# Design review of a nanobody against a Ciceribacter YARHG domain-containing protein

Target, a YARHG domain-containing protein from Ciceribacter: MLTIVVPLCAVTSEQVFAQDYDRMSCDELWYERNAIYAAKGYCFKTDRARSVFGRACFPPFGKLTRNETQRVNLIEQWERYYGCR

Starting nanobody (VHH): QVQLVESGGGLVQAGGSLRLSCAASGRTSSIDDMGWFRQAQGKEREFVATILWADGSTYYTNSVKGRFTISRDDATNTVYLQMNSLKPEDTAIYYCAADTDAEREYVVPPEFYDYWGQGTQVTVSS

This is the structural model for those sequences.
């Protein structure tokens, strides 16, 4: 239910305003990128992602919008720049 | 580099069975997951099934659940796709794919897999 995630999380509004990925830590960038995929029902394979997002898996998978794709690409660029991987 | 070779495709009547094989060679220790995709004439390549190397977890697209089974043989670095109760809509070129990115958190659309086989044709006649 969307209400569980959005209004009672102390950082949800701040996460929206913190779309300045160039000021995020590696952990924050990782979370933001994977949250986009979790919202679209993708199956997670790593223990880290499964522990945070559960087994959110809705085949056929939802398609990322143009905006979501651009955000993922940008987040990945910042992860690479900081050497998060 | 990882090289993938598929085999086992062919022509089969509806309701029949086929078993596809994908033998991996080269730097196989880098494989994180291996799986099968398929592409029907005039359509985009689509995910069919994958198996994770770490814990053996499997994922399937909904249209094949209960009919297809993915398995692996670690001794030979070979992945199998047992296809039962085949339907004409299963007709496609089947591709084996390997993902070597252990940091990628999800099983993903085909554009992110690093290594691909040449494909093997499966044709299901009605």
């Amino acid at each position: 239910m969307l209400t569980i995630v959005v209004p009672l999380c102390a950082v949800t509004s701040e996460q929206v305003f913190a779309q300045d990925y160039d000021r995020m830590s590696c952990d924050e960038l990782w979370y933001e990128r994977n949250a986009i995929y979790a919202a679209k029902g993708y199956c997670f394979k790593t223990d880290r992602a499964r522990s945070v997002f559960g087994r959110a898996c809705f085949p056929p998978f939802g398609k990322l919008t143009r905006n979501e794709t651009q955000r993922v690409n940008l987040i990945e660029q910042w992860e690479r720049y900081y050497g998060c991987r | 580099q990882v090289q993938l070779v598929e085999s086992g495709g062919g022509l089969v009547q509806a309701g029949g069975s086929l078993r596809l094989s994908c033998a991996a060679s080269g730097r196989t220790s880098s494989i994180d997951d291996m799986g099968w995709f398929r592409q029907a004439q005039g359509k985009e390549r689509e995910f069919v099934a994958t198996i994770l190397w770490a814990d053996g977890s499997t994922y399937y697209t909904n249209s094949v659940k209960g009919r297809f089974t993915i398995s692996r043989d670690d001794a030979t670095n070979t992945v199998y796709l047992q296809m039962n109760s085949l339907k004409p809509e299963d007709t496609a070129i089947y591709y084996c794919a390997a993902d070597t990115d252990a940091e990628r958190e999800y099983v993903v659309p085909p554009e992110f897999y690093d290594y691909w086989g040449q494909g093997t044709q499966v044709t299901v006649s009605s």

The site comprised the target's helical residues W30, R33, N34, Y37, A49 and R50 and its loop residues Y42 to T46, R55, C57, P59 and F61. In the starting binder, D32, D33 and D99 formed salt bridges with target K45, CDR3 paired with the backbone of target C43 and K45, and CDR2 reached target R50 and C57. Numbering is sequential along each chain and follows no antibody scheme.

All structures and effects on binding were computed, and none was measured. Each variant was built on, and compared with, the best design so far, called the incumbent.

## D to N at position 32

Binder D32, in CDR1, formed a salt bridge with target K45. Mutation to N was predicted to disfavor binding. No reliable pose emerged, but since N has nearly the same shape, the lost charge was the likely cause.

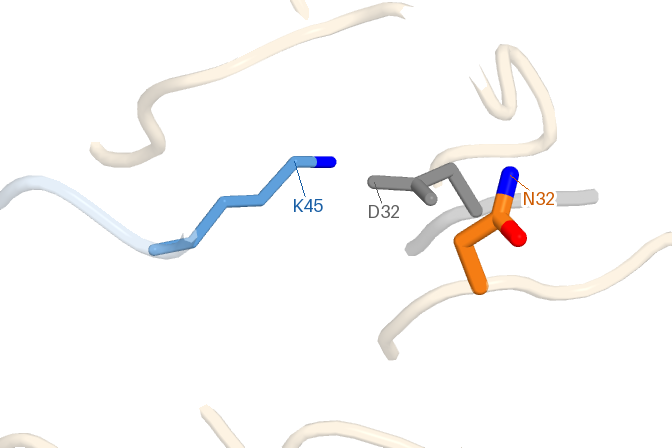
D to N at position 32 beside target K45, with the old side chain gray, the new one orange and the target blue. Each close-up shows one of several predicted models, with close polar atoms joined by dashes; the text follows the consensus of the predictions, so the two can differ.

## D to V at position 32, E to G at 103, Y to K at 106

Binder D32 and E103 paired with target K45 and R85 respectively, while Y106 lay against target Y37 and F44. Incorporating these mutations reduced predicted affinity and left the pose uncertain. Lost salt bridges or lost aromatic packing could have been responsible.

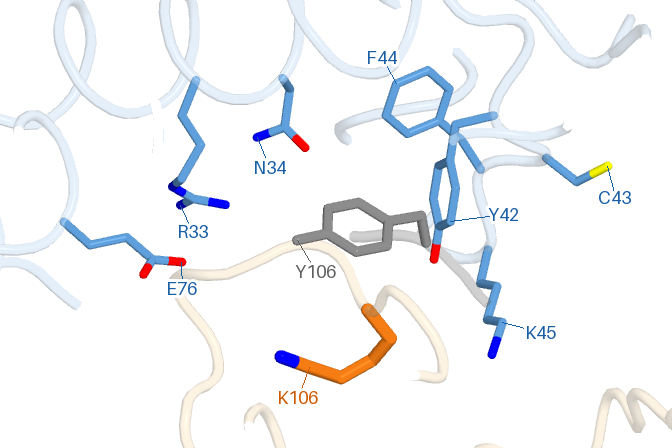
Y to K at position 106, with target Y42, C43, F44 and K45.

## D to S at position 33, E to W at 103, E to D at 105

Binder D33 paired with target K45 and E103 with target R85, while E105 hydrogen-bonded to target W30 and T46. With these mutations, the binder's modelled hold tightened, and the variant became the incumbent.

S33 made no lasting contact, and W103 rested against target R85. D105 kept the hydrogen bonds, adding another to target N34 and a salt bridge to target R33. The shorter acid may have fitted this polar pocket better, although the gain belonged to the three mutations together.

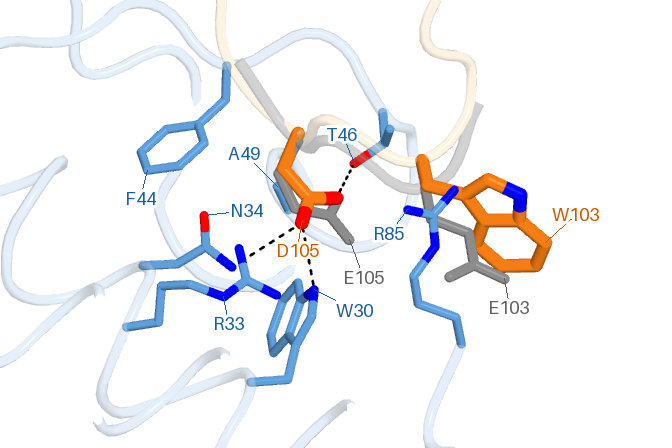
E to D at position 105 and E to W at 103, with target W30, R33, N34, T46 and R85.

## Y to R at position 59, R to A at 104, Y to E at 106

Binder Y59 touched target C43, F44, R55 and C57, the R104 backbone bonded to target K45, and Y106 met target Y37, Y42 and F44. This variant was predicted to be a far weaker binder than the incumbent and could not be placed reliably. Charged side chains probably suited these largely nonpolar patches poorly.

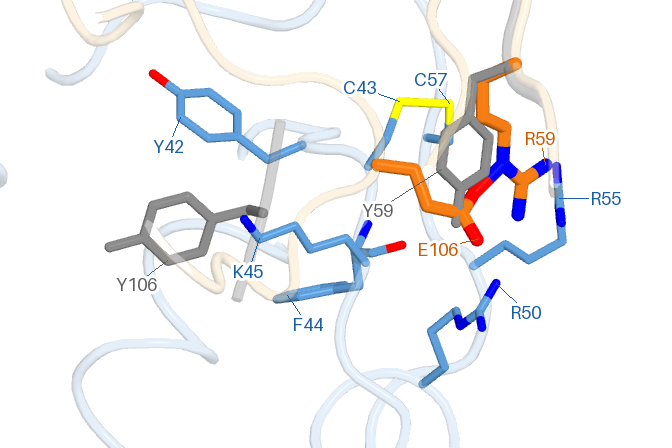
Y to E at position 106 and Y to R at 59, laid onto the earlier pose, with target Y42, F44, R55 and C57.

## W to D at position 103, R to L at 104, P to E at 109

Binder W103 touched target R85, the R104 backbone bonded to target K45, and P109 lay against target Y42. Together the mutations were predicted to disfavor binding. The pose was unresolved, though replacing proline may have loosened CDR3.

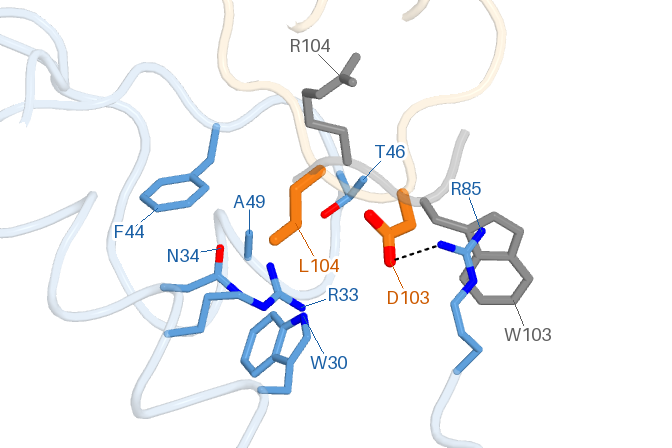
R to L at position 104 and W to D at 103, with target W30, R33, T46 and R85.

## Y to N at position 59

Binder Y59, in CDR2, lay across target C43, R55 and C57 and hydrogen-bonded to the backbone of target F44. Incorporating N reduced computed affinity. No dependable pose resulted, but a short polar amide was plausibly a poor partner for the cysteines.

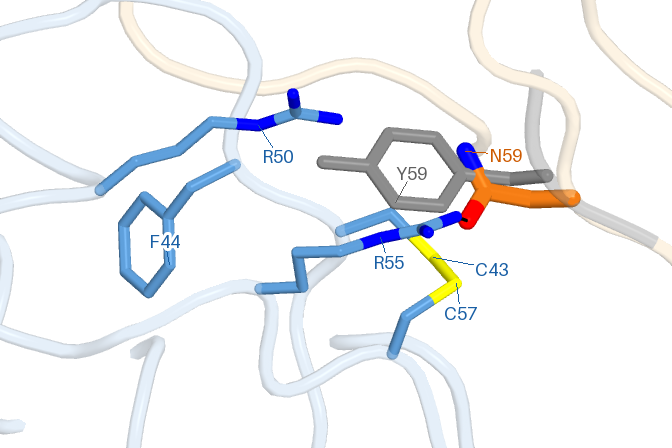
Y to N at position 59, with target C43, F44, R55 and C57.

## Y to W at position 59

The same tyrosine, beside target C43 and C57, was exchanged for a larger ring. With W, the predicted hold loosened. Placement was uncertain, and the indole may have been too bulky for the space.

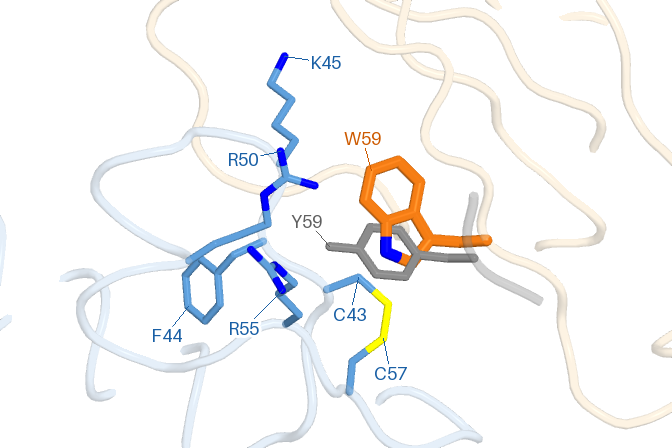
Y to W at position 59, with target C43, F44, R50 and C57.

## L to F at position 52, A to I at 102, Y to I at 106

Binder L52 rested on target K45, A102 grazed target K45 and T46, and Y106 met target Y37, Y42 and F44. The variant was predicted to bind about as well as the incumbent, which was retained.

F52 and I106 kept their predecessors' partners, I102 had no stable contact, and binder T58 and Y59 lost touch with target R55. An aliphatic side chain apparently could serve the aromatic patch, at least in this combination.

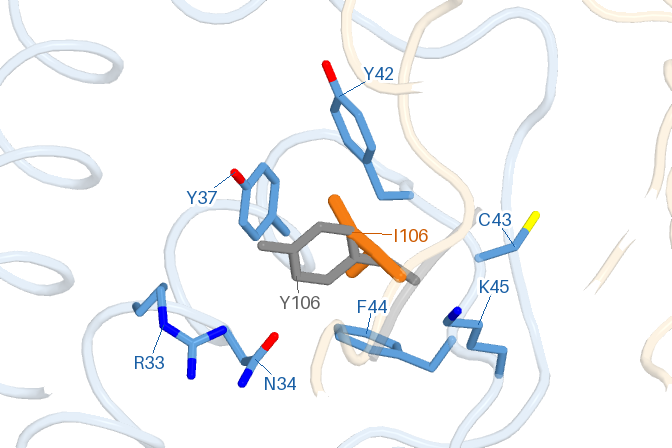
Y to I at position 106, with target Y37, Y42 and F44.

## D to G at position 101, Y to P at 106, F to Y at 112

Binder D101 made a backbone hydrogen bond to target K45 and a salt bridge to target R85, while Y106 and F112 both touched target Y37 and Y42. These mutations were predicted to disfavor binding strongly, with no trustworthy pose. Glycine and proline may have disturbed the CDR3 backbone.

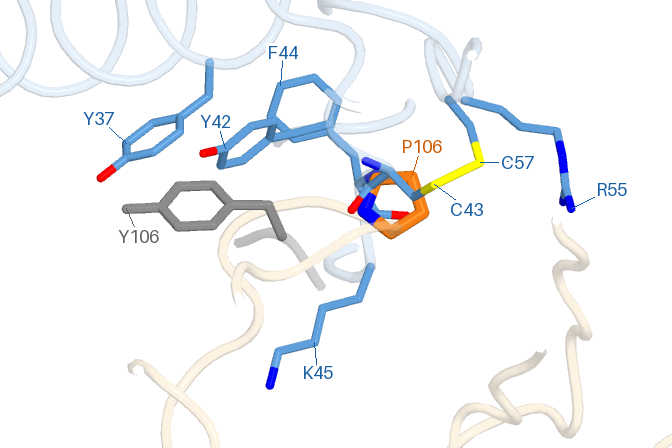
Y to P at position 106, laid onto the earlier pose, with target Y37, Y42 and F44.

## D to M at position 105, V to T at 108, F to I at 112

Binder D105 hydrogen-bonded to target W30, N34 and T46, V108 touched target C43 and F61, and F112 met target Y37 and Y42. Incorporating the mutations sharply reduced predicted affinity. The pose was unclear, but methionine's inability to replace the carboxylate's bonds was one possible cause.

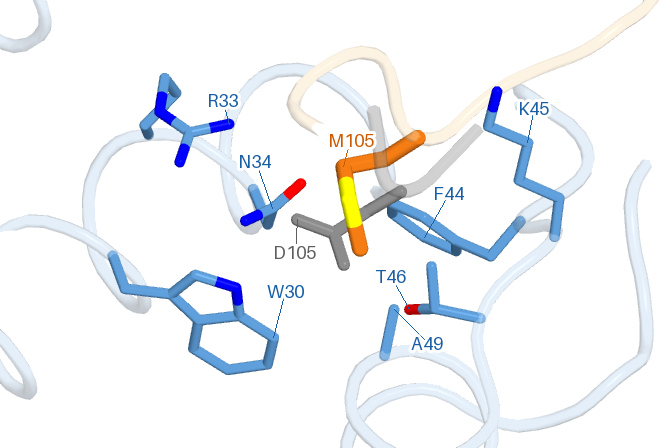
D to M at position 105, with target W30, R33, N34 and T46.

## D to W at position 105

Binder D105 occupied the pocket lined by target W30, R33, N34, T46 and A49. With W there, the modelled hold loosened greatly. No settled pose was found, and the large ring probably both crowded the pocket and left its hydrogen-bond donors unpaired.

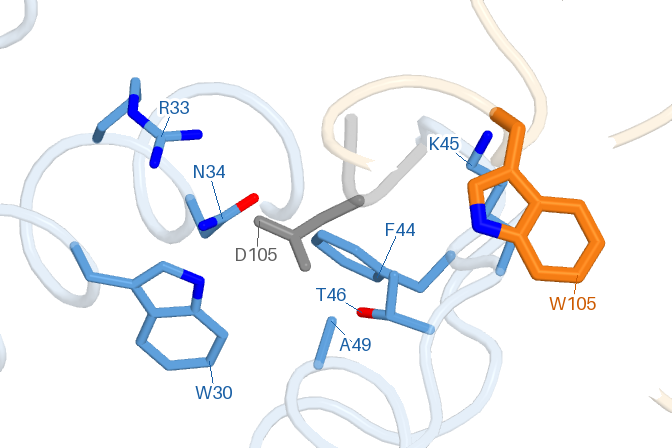
D to W at position 105, laid onto the earlier pose, with target W30, N34, T46 and A49.

## V to T at position 107

Binder V107 paired backbones with target C43 and touched target C43 and K45. The T variant was predicted to be a far stronger binder and became the incumbent.

T107 kept the same contacts. Among shifts elsewhere, binder P109 replaced binder F47 against target F61, and binder R104 approached the like-charged target K45. A hydroxyl may have suited the lysine's surroundings, but the contacts did not explain so large a gain.

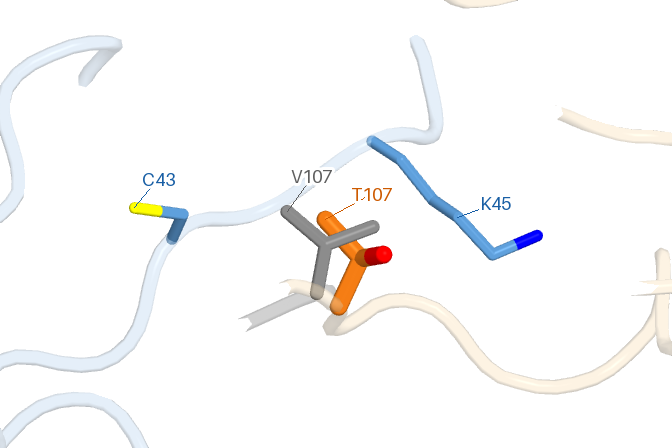
V to T at position 107, with target C43 and K45.

## L to I at position 52, R to I at 104, Y to F at 106

Binder L52 and R104 contacted target K45, and Y106 lay against target Y37, Y42 and F44. The mutations were predicted to disfavor binding heavily. Without a credible pose, the effects of the β-branched isoleucines and the missing hydroxyl remained unclear.

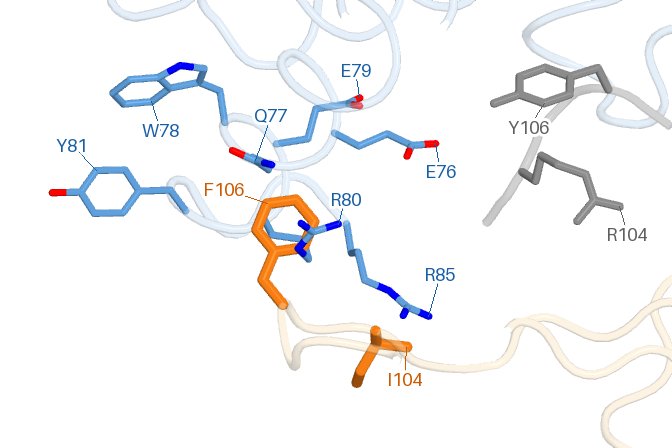
Y to F at position 106 and R to I at 104, laid onto the earlier pose, with target E76 to Y81 and R85.

## Y to N at position 106

Binder Y106 sat among target Y37, Y42 and F44. Incorporating N greatly reduced expected affinity. N106 still reached target Y37 and F44 but lost target Y42, and binder P109 left target F61. The aromatic patch probably needed a larger nonpolar surface.

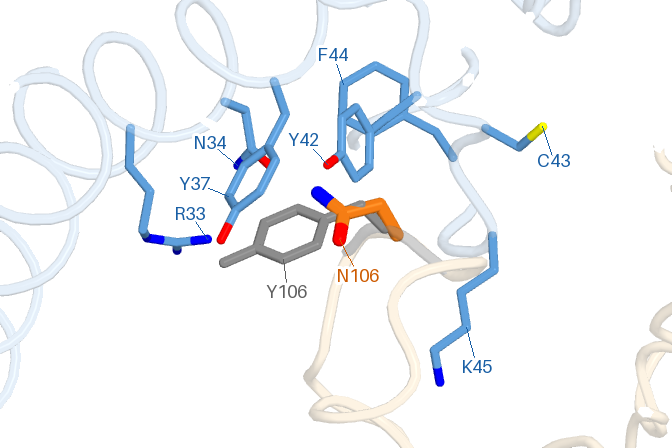
Y to N at position 106, with target Y37, Y42 and F44.

## V to G at position 108

Binder V108 lay against target C43 and F61. With G, the predicted hold tightened, and this variant became the incumbent.

G108 only brushed target F61, but binder F47, Y59 and T61 gained contacts with target F61, R55 and P59 respectively. Removing the side chain may have let the nanobody's framework settle closer.

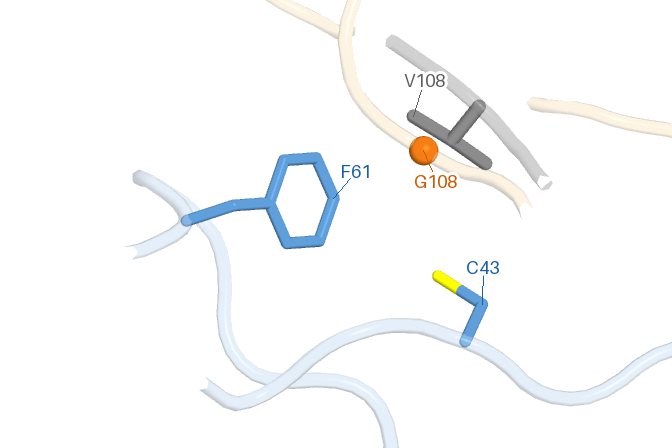
V to G at position 108, with target C43 and F61.

## D to E at position 105

Binder D105 hydrogen-bonded to target W30, N34 and T46. The variant restoring E was predicted to be a weaker binder. E105 lost the bond to target N34, and binder S57 lost its bond to target R55. With charge unchanged, this reversal suggested that side-chain length mattered.

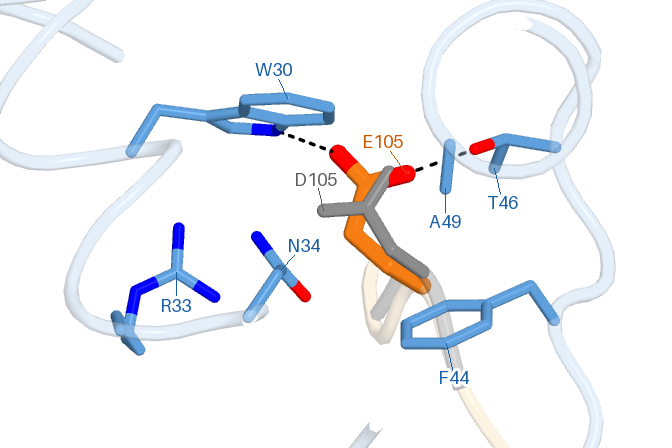
D to E at position 105, with target W30, N34 and T46.

## Y to A at position 59, T to N at 107, F to N at 112

Binder Y59 contacted target C43, F44, R55 and C57, T107 met target C43 and K45, and F112 touched target Y42. Together these mutations were predicted to favor binding, and all were carried forward.

A59 retained only target C57, N107 preserved the threonine's contacts, and N112 scarcely reached target Y42. The thinner contacts did not explain the gain, and no single mutation could be credited. Tyrosine at 59 was evidently dispensable in this setting.

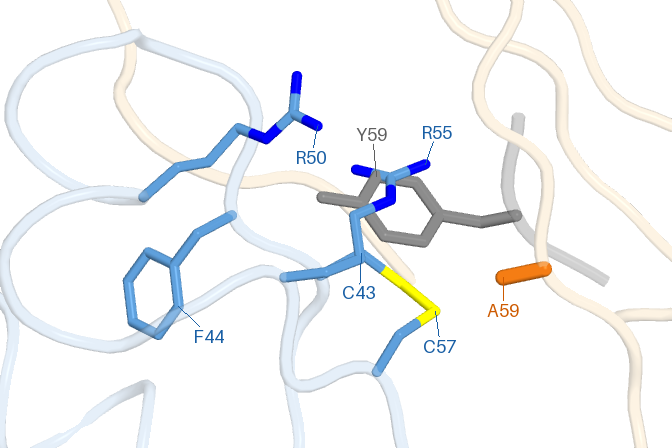
Y to A at position 59, with target C43, F44, R55 and C57.

## D to S at position 32, D to S at 101, E to D at 111

Binder D32 and the D101 backbone engaged target K45, while E111 had no consistent partner. Incorporating the mutations steeply reduced predicted affinity and left no reliable pose. Removing negative charge around the lysine was a likely contributor.

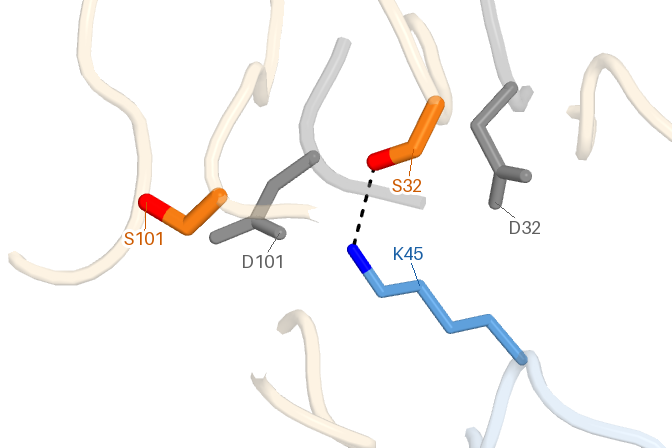
D to S at positions 101 and 32, with target K45.

## The resulting design

The best design, predicted to bind far better than the start, was: QVQLVESGGGLVQAGGSLRLSCAASGRTSSIDSMGWFRQAQGKEREFVATILWADGSTAYTNSVKGRFTISRDDATNTVYLQMNSLKPEDTAIYYCAADTDAWRDYNGPPENYDYWGQGTQVTVSS

It carried S33, A59, W103, D105, N107, G108 and N112, and its interface was modelled with confidence.

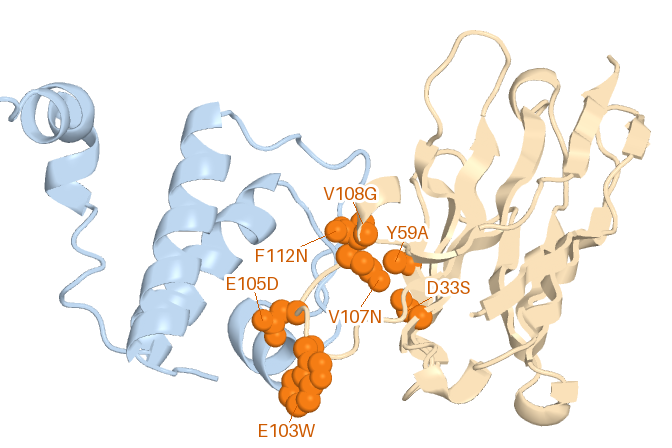
The whole final complex, with the target pale blue, the binder pale orange and side chains that differ from the start as orange spheres.

## What this target wants from a binder

The predictions favored acids at binder positions 32 and 99 around target K45, supported by L52 and the backbones of 101 and 104. They favored a short acid at 105 for target W30, N34 and T46, and a sizeable hydrophobic side chain at 106, with tyrosine best supported, for target Y37, Y42 and F44. A small polar residue suited 107, whose backbone paired with target C43, and glycine suited 108.

Binder D55 paired with target R50, while F47 and P109 covered target P59, F61 and Y42, though neither these residues nor L52 and D99 were tested alone. The predictions argued against neutralizing binder position 32, enlarging 105, making 106 small and polar, or placing N or W at 59.